# Mutational analysis of a nanobody against a DUF3870 domain-containing protein

The target was a DUF3870 domain-containing protein from Fusobacteriaceae, and the sequence used may represent one domain of it. The binding site comprised a helical surface and its adjoining loops and strands.

Target sequence: MKEKYIVGTAKTSIDNAITKNYNSFFVGFIIDENGKILDVEASAILKITNDFIKKIFVGKDFIKDFEEISSIILKNYLGSSQKSIIVAYKDAIKKYNQSAN

Starting nanobody (VHH) sequence: QVQLVESGGGMVQPGGSLRLSCAASGFTINDYSMSWVRRAPGKGPEWVSVIIPKSDFTSYADSVEGRFTISRDNAKNTLYLQMNSLKPEDTALYYCARQPERTYGRNYEYWGQGTQVTVSS

Predicted complex (target, then binder):
């Protein structure tokens, strides 16, 4: 199989006042052998959120299009998880580079 | 003709610092993903850090994050690795490498000769 599955994680910095729970936001990527993003899905509740996330990422280069993708997120993704998507995306790039060694 | 020449390695005690340089010729470093990769004795290549083309985004292996800083000087066409708080585990031959336009982490098209870093008490 030539595709790669990479998951990036962004952790919230705010713990629950009663219990110390650590909330995580996940973005999963399917990437072909040439570095093209074939699919993406975040741990978002709404289907329309993930449909929009796919519009942003799918068809772009996982590494080389980082600035373009991040700019689109900052301009056009007006949800509370905006920064979390970018953080998770950065974490996915790190994990890919470490695992590819 | 593409060339990468690493320098700045040496012997240092634990806790010390070194700054590695990689002089590039035959291409513009800002147009490519540039990485530092190291080979410890008896081990395969380990990715250390990457800097993204035309971007401030940098990324580091867990083992060096917080201690190492990758940067580039586009005017000098030179890549740097500032290494602080060095540990014996950082002992390795360090290479700068250019990634291919469409291949991630598996292939580096061009490598320098490497510069040796030795950290020992």
């Amino acid at each position: 199989m030539k595709e790669k599955y990479i998951v990036g994680t962004a952790k919230t910095s705010i713990d629950n006042a009663i219990t110390k729970n650590y909330n995580s936001f996940f973005v999963g990527f399917i990437i072909d052998e040439n570095g093209k993003i074939l699919d993406v899905e975040a741990s978002a509740i709404l289907k329309i959120t993930n449909d929009f996330i796919k519009k942003i990422f799918v068809g772009k280069d996982f590494i080389k299009d980082f600035e373009e993708i991040s700019s689109i997120i900052l301009k056009n993704y007006l949800g509370s998880s905006q920064k979390s998507i970018i953080v998770a995306y950065k974490d996915a790039i790190k994990k890919y580079n470490q695992s590819a060694n | 003709q593409v060339q990468l020449v690493e320098s700045g390695g040496g012997m240092v005690q634990p806790g010390g610092s070194l700054r590695l340089s990689c002089a590039a010729s035959g291409f513009t470093i800002n147009d490519y993903s540039m990485s530092w990769v190291r080979r410890a004795p008896g081990k395969g290549p380990e990715w250390v850090s990457v800097i993204i083309p035309k971007s401030d985004f940098t990324s580091y292996a867990d083992s060096v994050e917080g201690r190492f800083t990758i940067s580039r000087d586009n005017a000098k066409n030179t890549l740097y690795l500032q290494m602080n708080s060095l540990k014996p585990e950082d002992t390795a031959l360090y290479y700068c490498a250019r990634q291919p336009e469409r291949t991630y982490g598996r292939n580096y098209e061009y490598w320098g000769q490497g510069t040796q870093v030795t950290v020992s008490s």

All structures and binding changes described here were computed, not measured. Residues are numbered sequentially along each chain, not by an antibody scheme.

In the starting model, binder F57 in CDR2 lay against target F66, K90 and I93, and binder Y104 in CDR3 against target G35, D61 and Y96. In the framework, W47 met target N97 and Q98, while D62 and E65 formed salt bridges with target K94. Each variant carried one new binder mutation and was compared with its parent, the incumbent (the best design so far).

## R102D

R102 in CDR3 formed a salt bridge with target D61. Modeling suggested that, upon R102D, the binder lost affinity. The variant could not be placed reliably on the target. Repulsion between the new aspartate and D61 was a plausible contributor, alongside loss of the arginine itself.

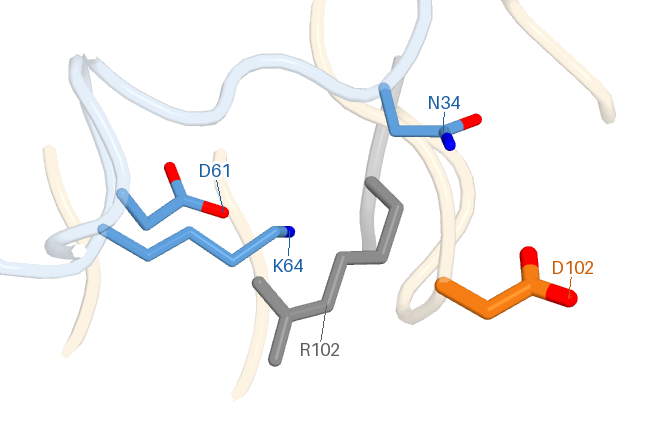
R102D laid onto the earlier design's pose, with the old side chain in gray, the new one in orange and target N34, D61 and K64 in blue. Each close-up shows one of several predicted models, with close polar atoms joined by dashes; only those that persist from model to model count as bonds in the text.

## G105L

G105 in CDR3 grazed target Y96. For binding, G105L was predicted to be neutral, and it was not retained. The leucine made only marginal contact with target N34, so its added hydrophobic surface apparently found little use in this loop.

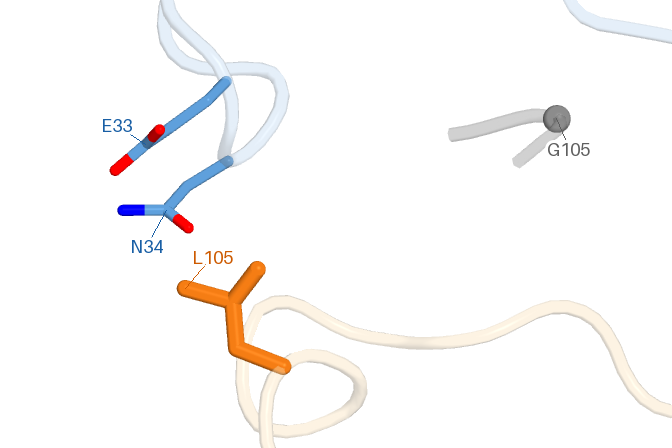
G105L beside target E33 and N34, with the old binder laid onto the new pose.

## E101K

The backbone of E101 in CDR3 was hydrogen-bonded to target K64. Were the binder to take on E101K, the expected result would be a loss of binding. No dependable pose emerged, but the charge reversal probably placed two mutually repelling lysines close together.

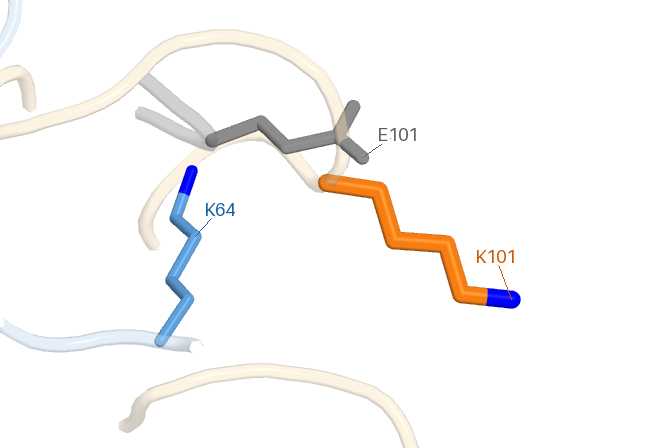
E101K shown with target K64.

## Q99D

Q99 in CDR3 lightly contacted target K64 and N97. According to the model, Q99D likely diminished binding by a large margin. The variant had no reliable pose, and the glutamine's slight contacts did not explain so large a loss. A role in supporting the loop's shape was one possibility.

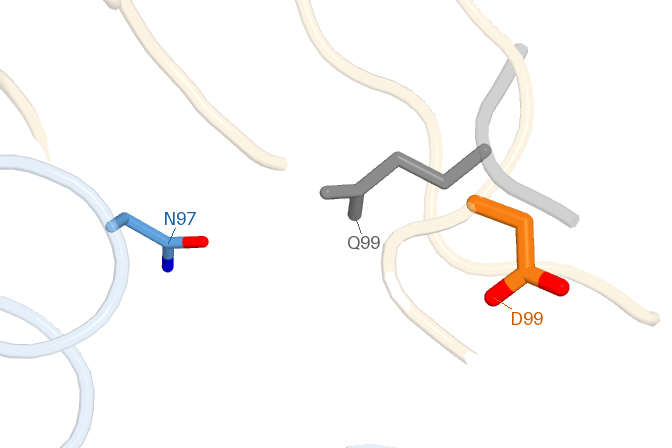
Q99D shown with target N97.

## T103G

T103 in CDR3 just reached target N34. Relative to the incumbent, T103G made the predicted interaction stronger, and it was carried forward. The glycine skimmed target E33, N34 and G35. Removing a branched side chain and freeing the backbone may have let CDR3 settle against this turn of the target.

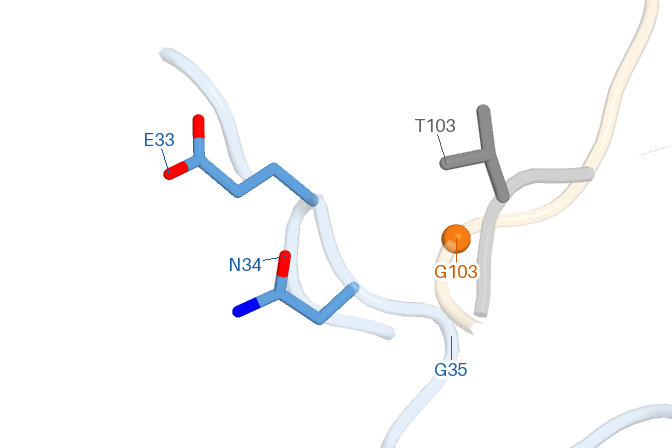
T103G shown with target E33, N34 and G35.

## S55E

S55 in CDR2 rested against target E67 and formed a hydrogen bond with it. The S55E variant was computed to bind more loosely than the incumbent. The glutamate still lay against E67, but a hydroxyl suited to bonding with a carboxylate had given way to a like charge, the probable cause of the loss.

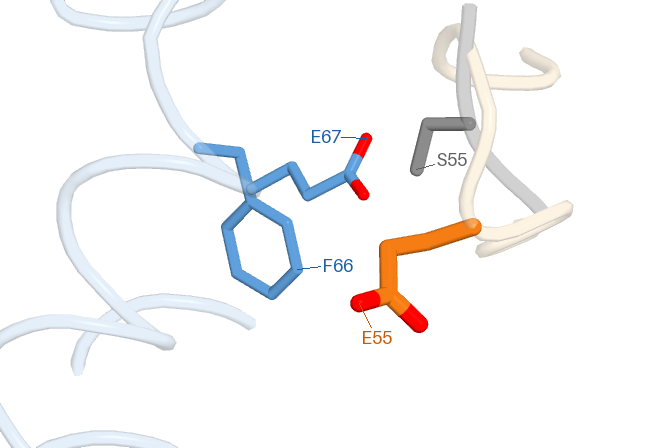
S55E shown with target F66 and E67.

## R106G

R106 in CDR3 lay against target A100. Modeling suggested that the binder retained its affinity upon R106G, and the incumbent stayed in place. The glycine scarcely reached A100, while binder W47 gained contact with target K94. The arginine's packing therefore seemed dispensable or compensated in this background.

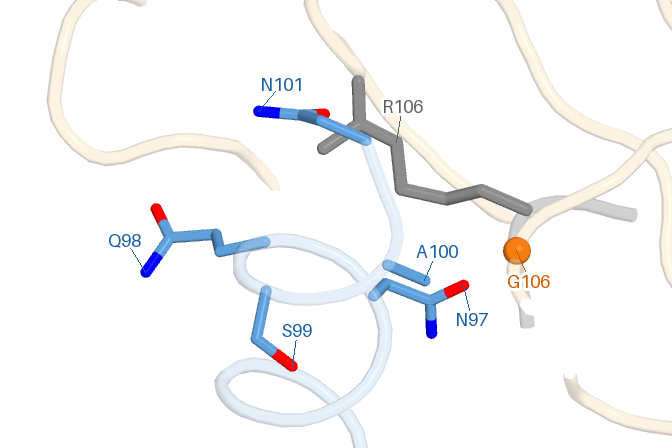
R106G shown with target N97, Q98, S99, A100 and N101.

## G105L in the T103G background

With T103G present, binder G105 brushed target Y96 and N97. As far as predicted binding went, G105L was beneficial, and T103G/G105L became the incumbent. The leucine held no persistent target contact, but binder Y104 gained packing against target K4, suggesting an indirect effect on loop shape. Because the same mutation had been neutral earlier, its benefit appeared to depend on glycine at position 103.

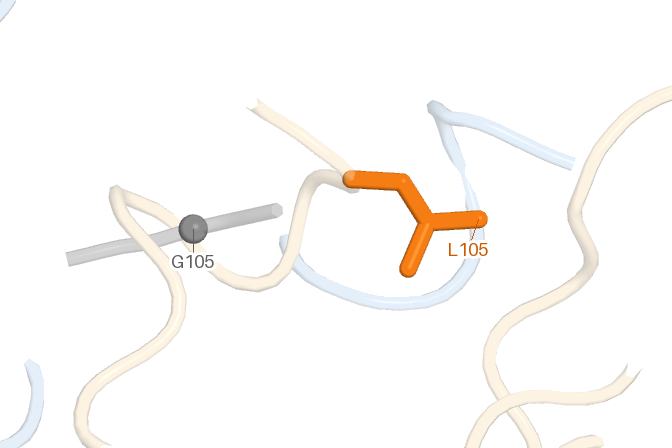
G105L with the old binder laid onto the new pose and no target residue near enough to draw.

## R102G

In this incumbent, binder R102 only grazed target N34 and no longer showed its salt bridge. Were the binder to adopt R102G, the predicted result would be weaker binding. The glycine lightly touched target N34 and G35, and binder Y104 lost target K4. With both aspartate and glycine disfavored, the arginine may have helped through loop conformation or general attraction to nearby acidic residues.

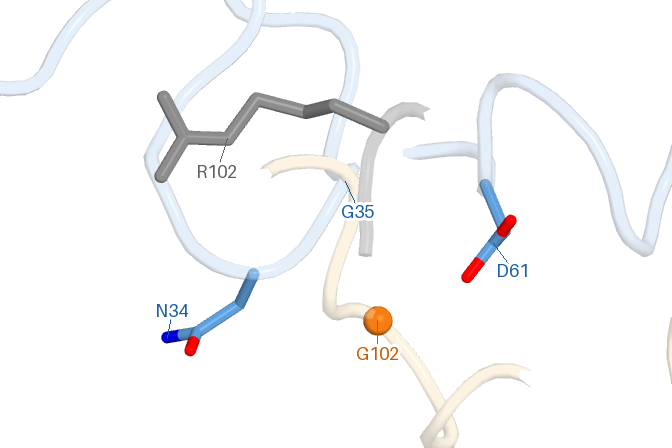
R102G beside target N34, G35 and D61, with the old binder laid onto the new pose.

## Q99H

Binder Q99 now made slight contact with target K64 alone. The model indicated that Q99H likely diminished binding. The histidine had no stable target partner, and binder I52 gained contact with target I63 while Y104 lost target K4. As with Q99D, the glutamine may have been needed to organize CDR3.

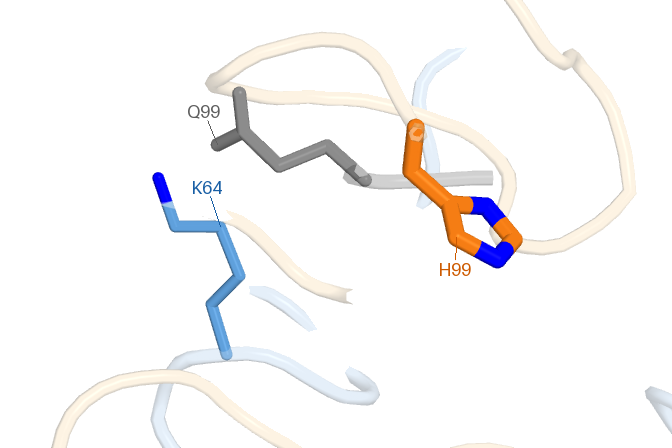
Q99H shown with target K64.

## D56S

D56 in CDR2 made marginal contact with target E67. The D56S variant was predicted to be a looser binder than the incumbent. The serine made no lasting target contact. The contacts did not explain this result, since removing an acid near E67 might have been expected to help.

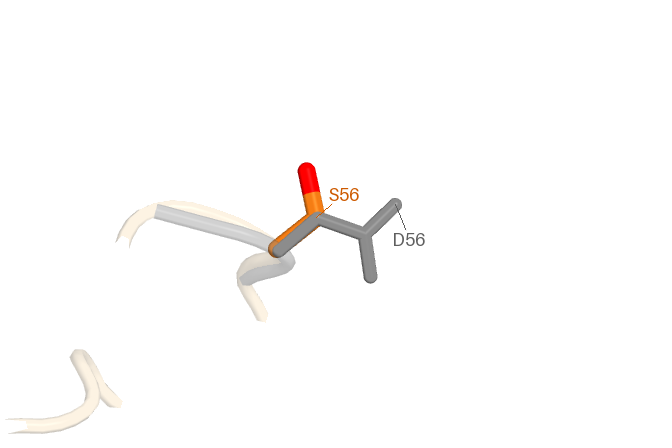
D56S, with no target residue near enough to draw.

## S59Y

S59 in CDR2 just reached target K94. Relative to the incumbent, S59Y made the modeled interaction much weaker. No trustworthy pose was obtained. The aromatic ring may have been too large for the space between the binder and the target helix.

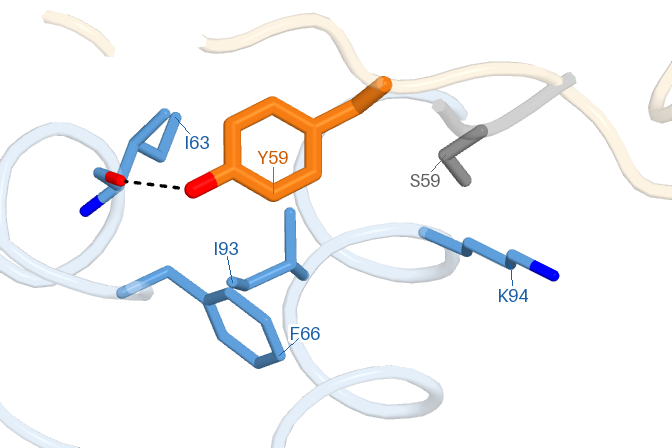
S59Y shown with target I63, F66, I93 and K94.

## G103V

Binder G103, introduced earlier, now grazed target Y96. Modeling suggested that G103V cost the binder affinity. The valine brushed target E33 and Y96, and the pose shifted. Binder Q99 gained a hydrogen bond to target N97 and E101 gained packing against target K64, but I52 lost target F66 and Y104 lost target K4 and Y96. Like threonine, valine branches next to the backbone, which this position seemed to accommodate poorly.

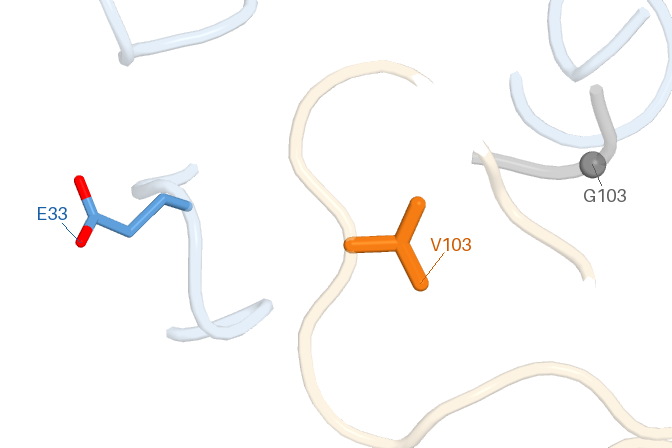
G103V beside target E33, with the old binder laid onto the new pose.

## S33Y

S33 in the binder's CDR1 lightly contacted target I63. For binding, S33Y was predicted to be strongly detrimental. The complex could not be modeled with confidence. As at position 59, crowding was a plausible cause, since a small residue with little contact need not have free space around it.

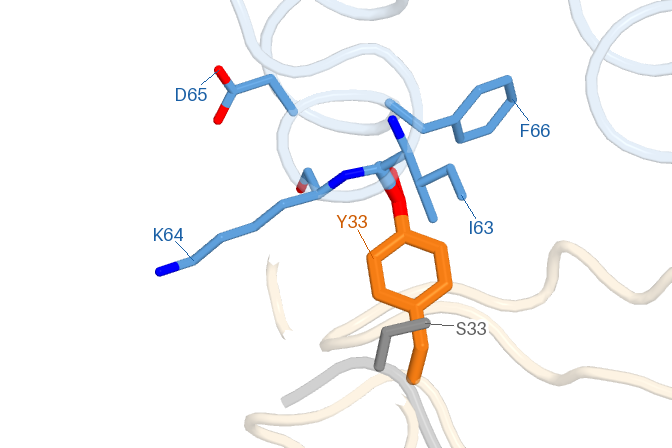
S33Y shown with target I63, K64, D65 and F66.

## K54N

K54 in CDR2 made glancing contact with target E67. Were the binder to carry K54N, a loss of binding would be expected. The asparagine still grazed E67, but the pose moved, with binder R106 meeting target Y96 and Y104 losing target K4 and Y96. The lysine's attraction to E67 may have helped orient the binder.

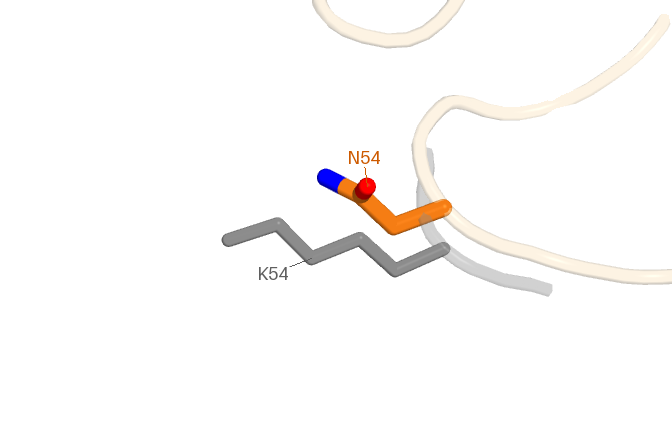
K54N, with no target residue near enough to draw.

## Y104H

Y104 in CDR3 lay against target K4 and Y96. According to the model, Y104H likely had no effect on binding, and it was not retained. The histidine rested against target E33 and hydrogen-bonded to its backbone, while binder L105 gained contact with target F62. These contacts apparently offset the loss of the tyrosine's.

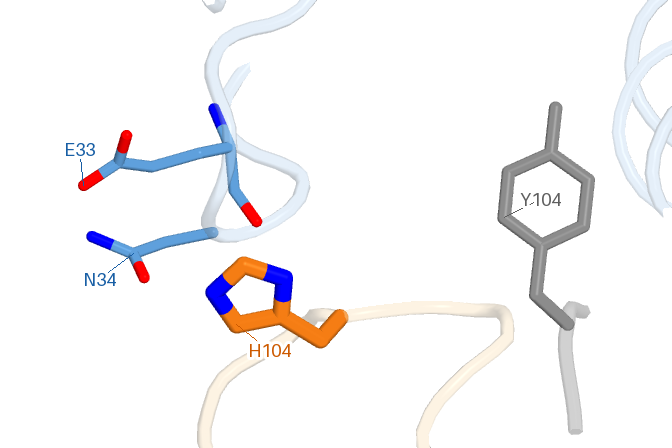
Y104H beside target E33 and N34, with the old binder laid onto the new pose.

## P53V

P53 in CDR2 skimmed target K64 and E67. The P53V variant was computed to bind more tightly than the incumbent, which it replaced. The valine packed against K64, plausibly using the nonpolar stretch of the lysine side chain. Release of proline's backbone constraint may also have contributed.

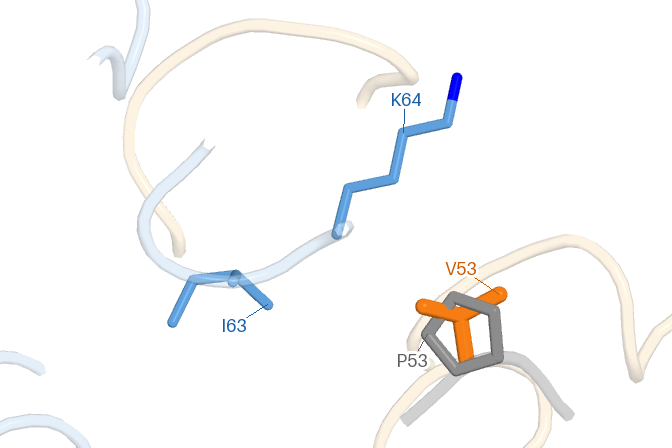
P53V shown with target I63 and K64.

## R106V

Binder R106 now formed a hydrogen bond to the backbone of target N97. Relative to the incumbent, R106V made the predicted interaction weaker. The valine lay against target A100, but its side chain could not supply that bond. Glycine may have been tolerated earlier because the bond was then absent, or valine's branching may have suited the loop less well.

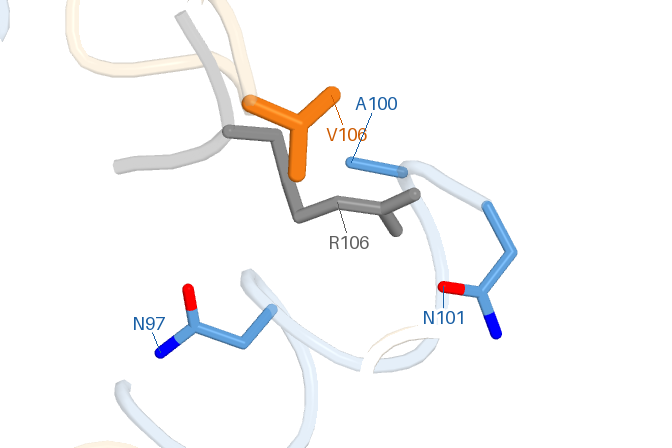
R106V shown with target N97, A100 and N101.

## P53V/T103G/G105L

The best design overall combined P53V/T103G/G105L and was predicted to bind far better than the starting nanobody.

Final sequence: QVQLVESGGGMVQPGGSLRLSCAASGFTINDYSMSWVRRAPGKGPEWVSVIIVKSDFTSYADSVEGRFTISRDNAKNTLYLQMNSLKPEDTALYYCARQPERGYLRNYEYWGQGTQVTVSS

Its interface was modeled with moderate confidence. Binder V53 lay against target K64, and G103 shared a backbone-to-backbone hydrogen bond with target N34. Binder L105, which lacked a steady partner when it was adopted, now packed against target I63, Y96 and N97.

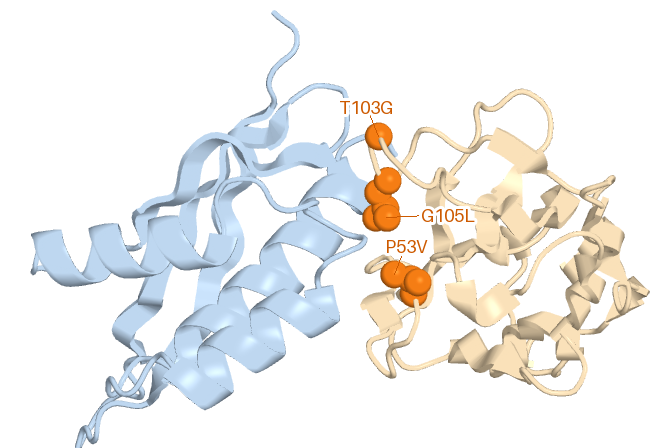
The whole final complex, with the target in pale blue, the binder in pale orange and the side chains that differ from the start as orange spheres.

## What the predictions favored

In the models, the target's helical surface was held by CDR2 and the framework. Hydrophobic I52 and F57 covered target F66, with F57 also reaching K90 and I93. Binder W47 lay against target N97 and Q98, and acidic D62 and E65 paired with target K94. These binder positions were never mutated, so their importance was inferred from contacts alone.

Around target K64 and E67, the predictions favored complementary chemistry in the binder: valine at 53, lysine at 54, a small hydrogen-bond donor at 55 and glutamate at 101, which formed a salt bridge with K64 in the final model. Elsewhere in CDR3 they favored glycine at 103 together with leucine at 105, either tyrosine or histidine at 104, and arginine over valine at 106.

The predictions argued against placing like charges beside target K64 or E67, against branched side chains at binder position 103, and especially against tyrosine in place of the small serines at 33 and 59. They also favored keeping binder D56, Q99 and R102, where every replacement tried lowered predicted binding even when the original residue made little direct contact.